Side-chain replacements in a nanobody designed against Steinernema major sperm protein

The target was the major sperm protein of Steinernema, or possibly one domain of it.

Target sequence: MTISLTAEPTQLDIQASGGSYEVLLTNTGSERLTFKVKCNNNAFYTFKPVFGIIGVGQQKKVEVTRLYGGVSTDKMAIHYLPAPIGVYDPAEPFKQAKTFGAMPSIVDVNITAGENAIKSPDVANQNSYVPTMYDKPV

Starting nanobody (VHH), numbered sequentially along the chain: QVQLVESGGGLVQPGRSLRLSCAASGYDVELYGSAWYRQAPGKQRELVASIFGDGSTYYADSVKGRFTISRDNGKNTVYLQMNSLKPEDTAVYYCNVGGRQYWGQGTQVTVSS

All structures and binding outcomes described here were predicted by computation rather than measured.

The first mutant carried S34V in CDR1, where the binder's Ser34 had only grazed Met103 of the target. It was predicted to rank above the starting design as a binder and became the incumbent. Val34 likewise only grazed Met103, while the binder's Leu31 gained a backbone hydrogen bond to the target's Lys38. Valine may have steadied the local fold, since its direct contact did little to explain the gain.

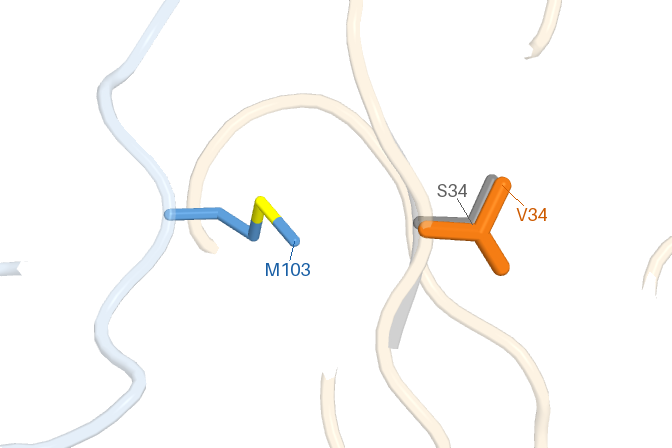
S34V is shown beside the target's Met103, with the old side chain in gray, the new one in orange and target residues in blue. The close-ups each come from a single predicted structure, whose polar contacts are dashed; the discussion ignores those that don't recur across predictions.

The replacement D54S fell in CDR2, at an aspartate that formed a salt bridge with Lys98 on a target helix. Predicted binding came out far weaker than for the incumbent. Ser54 still made a hydrogen bond to Lys98, but a neutral hydroxyl was apparently a poor substitute for a carboxylate opposite this positive charge.

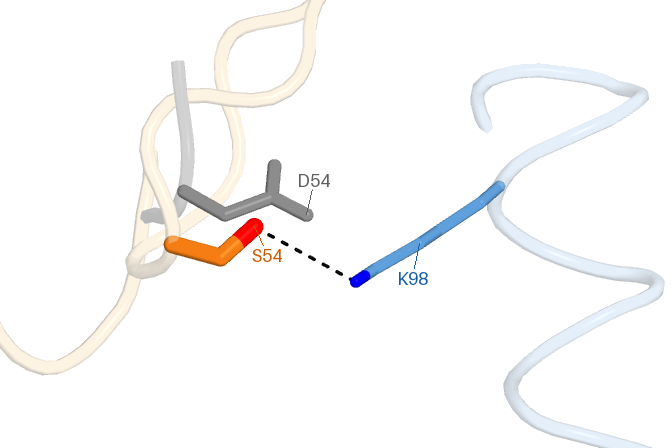
D54S is shown with the target's Lys98.

Also in CDR2, Y58K replaced a tyrosine that lay against the target's Thr99, Phe100 and Gly101, at the end of the same helix. The model indicated that binding should weaken greatly. Lys58 reached Thr99 and Gly101 but not Phe100, and the backbone bond from the binder's Leu31 to Lys38 disappeared. A thin, charged chain probably could not cover this surface as the aromatic ring had.

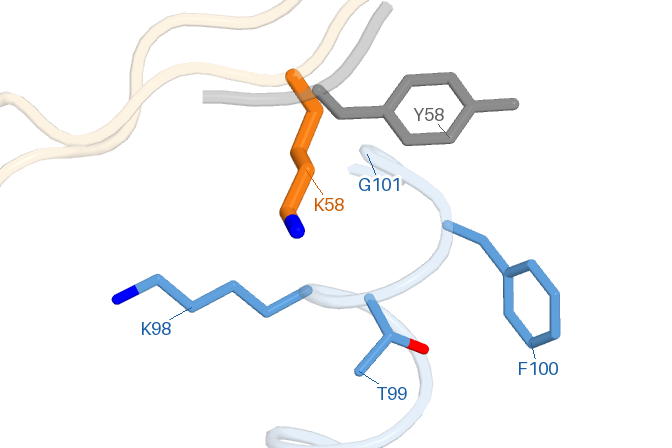
Y58K is shown with target residues Lys98, Thr99, Phe100 and Gly101.

E30D shortened a CDR1 glutamate that had no persistent contact with the target. In the prediction, this mutant appeared to bind less tightly than the incumbent. Asp30 had no persistent contact either, so the interface did not account for the decline, although an effect on the shape of the loop was possible.

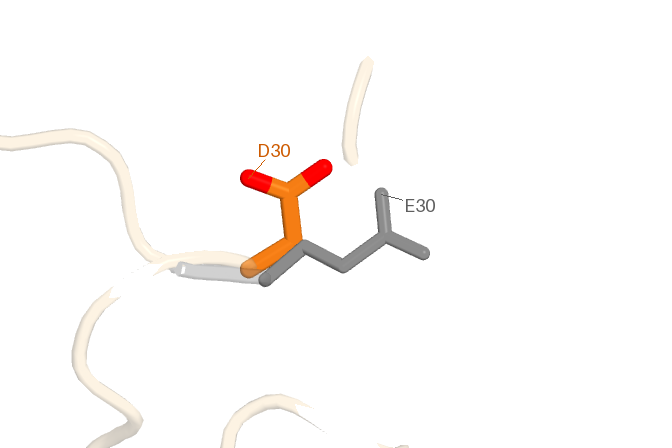
E30D is shown, with no target residue near enough to be drawn.

The next mutant combined F52R in CDR2 with G98A in CDR3. The binder's Phe52 had rested on the target's Lys98, Gly101, Ala102 and Met103, whereas its Gly98 had only skirted Pro104, Ser105 and Ile106. Binding was expected to decrease sharply relative to the incumbent. The mutant could not be placed reliably on the target. Arginine may have been unsuited to a largely nonpolar patch bordered by lysine, or the added methyl group may have crowded CDR3, but the two effects could not be separated.

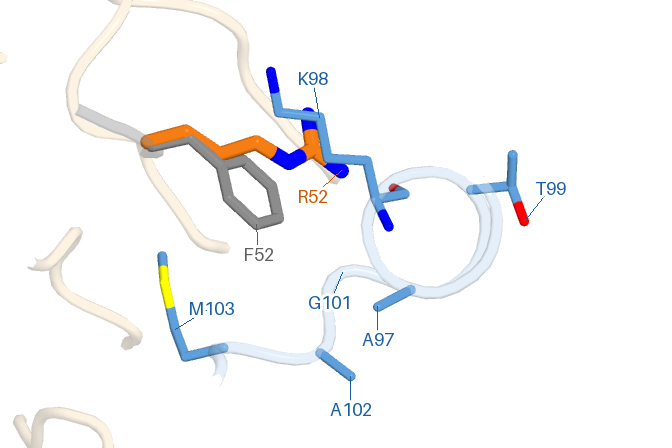
F52R is shown with the mutant laid onto the earlier design's pose, beside target residues Ala97, Lys98, Thr99, Gly101, Ala102 and Met103.

S56N in CDR2 was paired with G99Y in CDR3. Ser56 had lain at the edge of the target's Lys98, and Gly99 had made a main-chain hydrogen bond with the backbone of the target's Pro104. The predicted affinity marked a decline from the incumbent. Asn56 remained peripheral, while Tyr99 packed against the target's Ile3, Leu81, Pro82 and Pro104 and hydrogen-bonded through its backbone to Met103, Pro104 and Ser105. However, the binder's Gln101 lost its packing on Ser105 and its bond to the Ile106 backbone, and Leu31 lost its bond to Lys38. The new contacts seemed to come at the expense of existing ones, though neither replacement was tested alone.

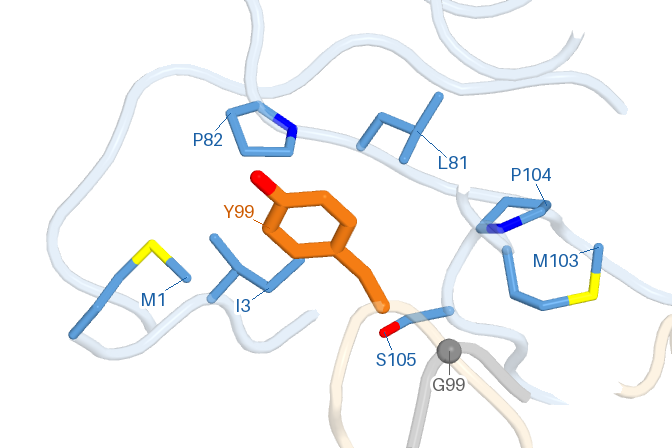
G99Y is shown with target residues Met1, Ile3, Leu81, Pro82, Met103, Pro104 and Ser105.

G53D added a side chain in CDR2, where glycine had scarcely reached the target's Lys38. This mutant was predicted to rank above the incumbent and took its place. Asp53 formed salt bridges with Lys36 and Lys38 on a target strand and packed against Lys38 and His79. Supplying a negative partner for these lysines evidently outweighed the loss of the backbone bond between the binder's Leu31 and Lys38.

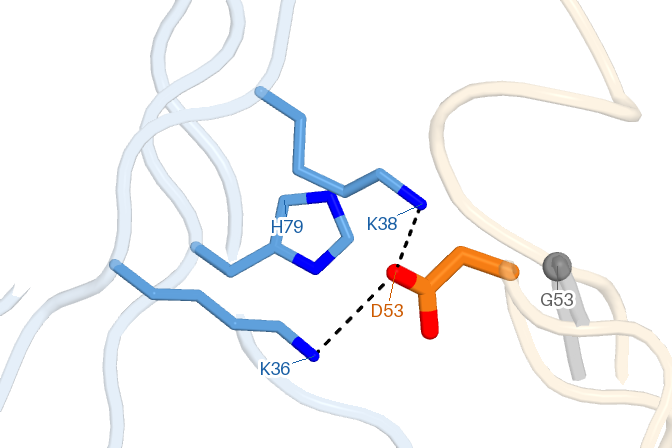
G53D is shown with target residues Lys36, Lys38 and His79.

D28E and Y32V were introduced together in CDR1. Asp28 had only brushed the target's Asn40, while Tyr32 had packed against Lys75, Ala77, His79 and Ile106 and hydrogen-bonded to Asp108. Computed binding came out stronger than for the incumbent, and both replacements were carried forward. The longer Glu28 packed against Asn40 and made a hydrogen bond to it. Val32 touched only Ile106, but the binder's Tyr27 now lay against Lys75 and Asp108 and hydrogen-bonded to the latter. The smaller residue may have made room for Tyr27 to take over part of the old ring's role, although the gain could not be assigned to either replacement.

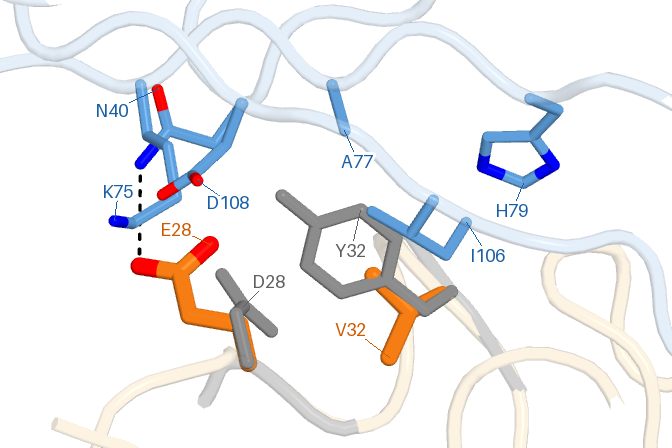
Y32V and D28E are shown with target residues Asn40, Lys75, Ala77, His79, Ile106 and Asp108.

Y58K was then applied to the new incumbent, in which Tyr58 still covered the target's Thr99, Phe100 and Gly101. According to the prediction, binding should weaken. Lys58 touched Gly101 and hydrogen-bonded to the Thr99 backbone, and the binder's Ala35 gained contact with Met103. The penalty was smaller than before, but Phe100 was left uncovered in both backgrounds, which suggested that the ring's packing was what mattered.

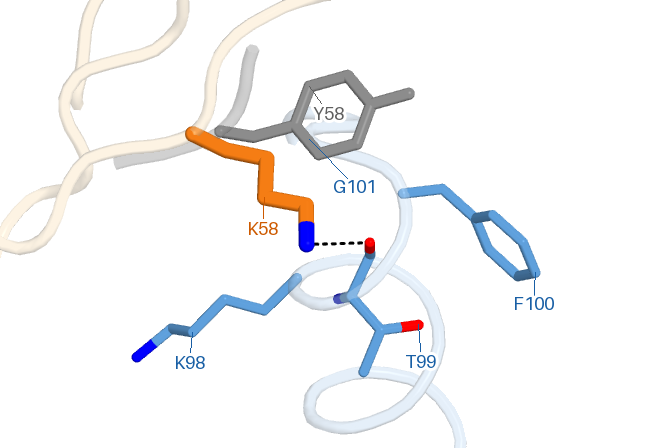
Y58K is shown with Lys98, Thr99, Phe100 and Gly101 of the target.

Another CDR2 mutant joined S50R with F52G. Ser50 had sat against the target's Gly101 and hydrogen-bonded to its backbone, and Phe52 had covered Lys98 and the loop from Gly101 to Met103. The modelled binder appeared to hold the target far less tightly. No dependable bound arrangement emerged. Arginine may have been too large for the serine's close approach, and glycine offered nothing in place of the ring. Both mutants lacking Phe52 had fared very poorly, but each also carried a second replacement.

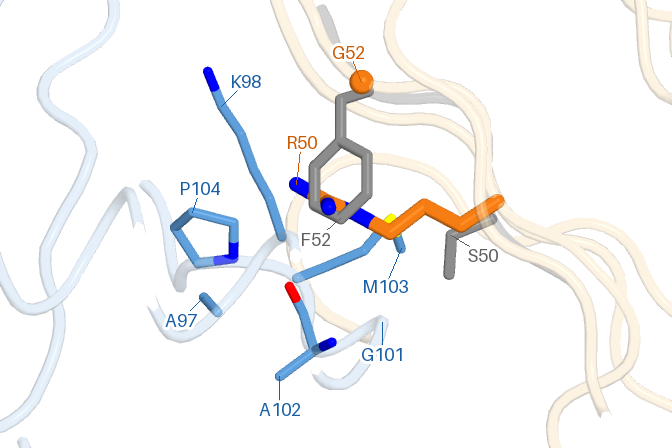
S50R and F52G are shown with target residues Ala97, Lys98, Gly101, Ala102, Met103 and Pro104.

G99I placed a branched side chain on the CDR3 glycine whose backbone bonded to the target's Pro104. Binding was expected to fall well below that of the incumbent. Ile99 lost this bond and made only glancing contact with Met103, Pro104 and Ser105. Branching next to the main chain probably hindered the close approach that glycine allowed. Tyrosine, which lacks that branch, had kept the bond, though in a mutant that also ranked lower.

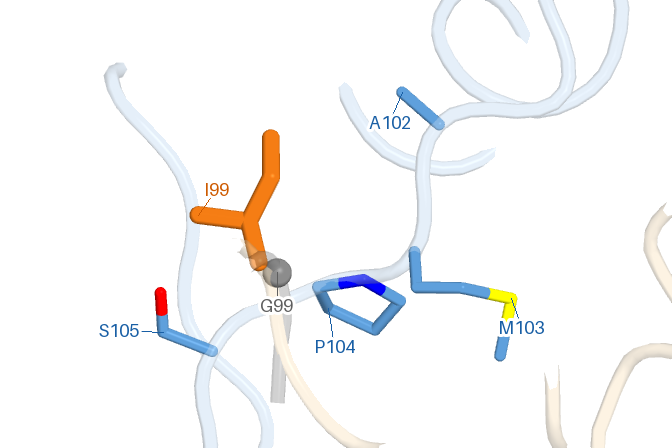
G99I is shown with target residues Ala102, Met103, Pro104 and Ser105.

D53Y exchanged the CDR2 aspartate that, in the incumbent, formed a salt bridge with the target's Lys38 and packed against Lys38 and His79. The computed affinity declined from that of the incumbent. Tyr53 packed on Lys38 and hydrogen-bonded to Lys36, but had neither the salt bridge nor the His79 contact. Elsewhere, the binder's Ser56 gained a bond to Lys98 and its Phe52 lost contact with Ala102. Since aspartate had outperformed both glycine and tyrosine, charge seemed more useful here than bulk.

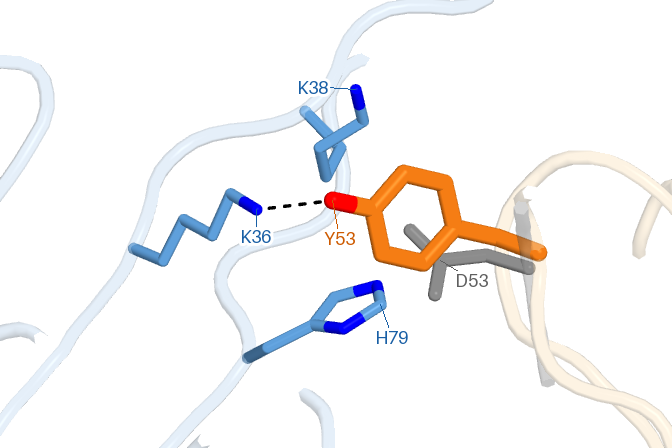
D53Y is shown with target residues Lys36, Lys38 and His79.

D54S was also revisited, with Asp54 still paired with the target's Lys98. The mutant was predicted to rank below the incumbent, by a smaller margin than in the earlier background. Ser54 again traded the salt bridge for a hydrogen bond, and the binder's Phe52 gained contact with the target's Ala97. The repeated loss supported a preference for negative charge at this position.

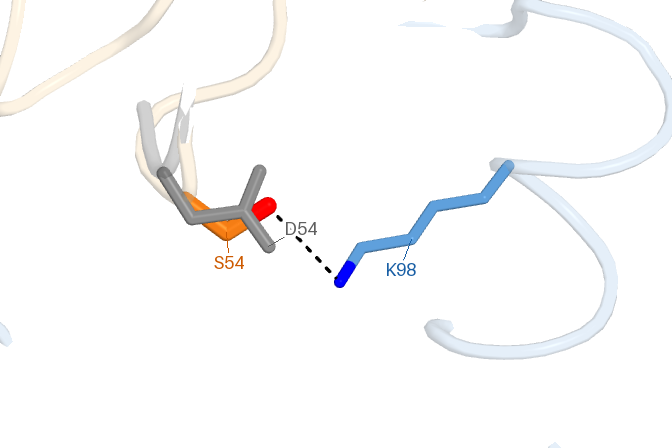
D54S is shown beside Lys98 of the target.

Y27R in CDR1 was combined with D54F in CDR2. Tyr27 had packed against the target's Lys75, Ile106 and Asp108 and hydrogen-bonded to Asp108, while Asp54 had supplied the salt bridge to Lys98. Predicted binding came out far weaker than for the incumbent. The position of this mutant on the target was too uncertain for contacts to be assigned. Removal of the salt bridge was a plausible cause, given the results with serine, but this mutant alone could not establish it.

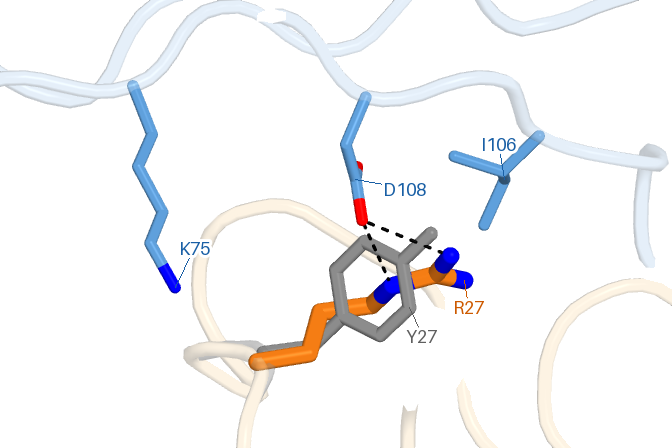
Y27R is shown with target residues Lys75, Ile106 and Asp108.

Y27R was then made by itself, removing the same ring from the target's Lys75, Ile106 and Asp108. The model indicated that binding should persist roughly unchanged, and the incumbent was retained. Arg27 packed on Lys75 and Asp108, formed a salt bridge with Asp108 and hydrogen-bonded to Asn110. The binder's Gly26 also gained a backbone bond to Lys75, its Ala35 reached Met103 and its Tyr102 reached Ile106. These gains may have been offset by repulsion between Arg27 and the nearby Lys75. The neutral result pointed to D54F as the main source of the preceding loss.

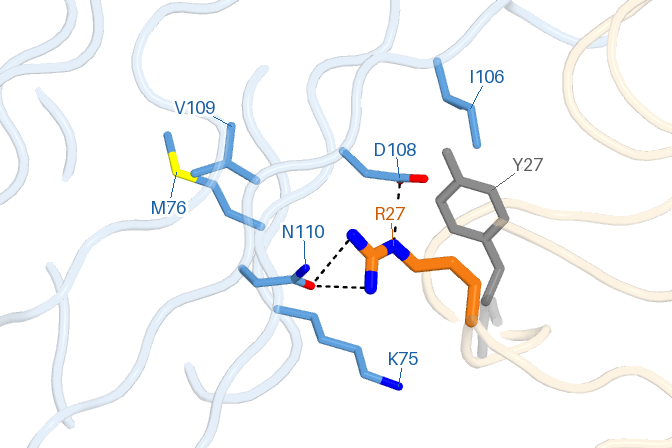
Y27R is shown with target residues Lys75, Met76, Ile106, Asp108, Val109 and Asn110.

The best design overall carried D28E, Y32V, S34V and G53D. It was predicted to bind far better than the starting nanobody, and its interface was modelled with confidence.

Final sequence: QVQLVESGGGLVQPGRSLRLSCAASGYEVELVGVAWYRQAPGKQRELVASIFDDGSTYYADSVKGRFTISRDNGKNTVYLQMNSLKPEDTAVYYCNVGGRQYWGQGTQVTVSS

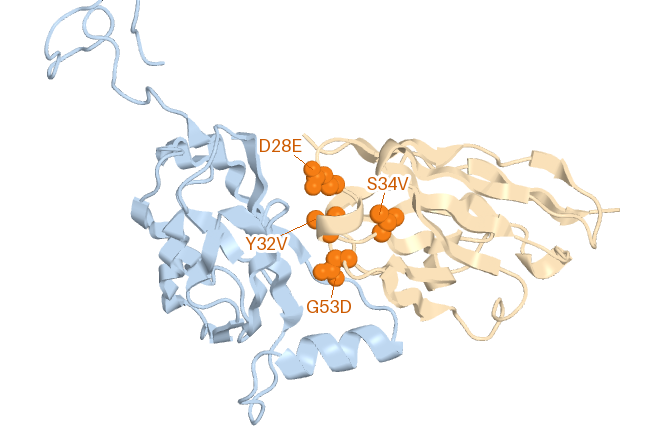
The whole final complex is shown with the target in pale blue, the binder in pale orange and the side chains that differ from the start as orange spheres.

Taken together, the predictions favored a binder whose CDR2 met the target's lysines with acidic side chains, Asp53 at Lys38 and Asp54 at Lys98. They also favored aromatic cover for the target's helix end and adjoining loop, with Tyr58 over Thr99 to Gly101 and, less directly tested, Phe52 over Lys98 and Gly101 to Met103. The small Ser50 and the framework residue Leu47 completed the contact around the target's Gly101. In CDR3, glycine was preferred at position 99, where it bonded to the backbone of the target's Pro104 while the binder's Gln101 bonded to that of Ile106.

In CDR1, the favored arrangement kept Leu31 against the target's Lys38 to Asn40, Lys75 and Ala77, with a backbone bond to His79. It paired Glu28, which reached Asn40, with a compact Val32 on Ile106, and it included Glu30 and Val34 for reasons the contacts left unclear. Position 27 accepted tyrosine or arginine, each able to donate a hydrogen bond to the target's Asp108. The predictions argued against neutral residues at binder positions 53 and 54, lysine at 58 and bulk at 99, and, more tentatively, against enlarging Ser50 or Gly98 or giving up the ring at 52.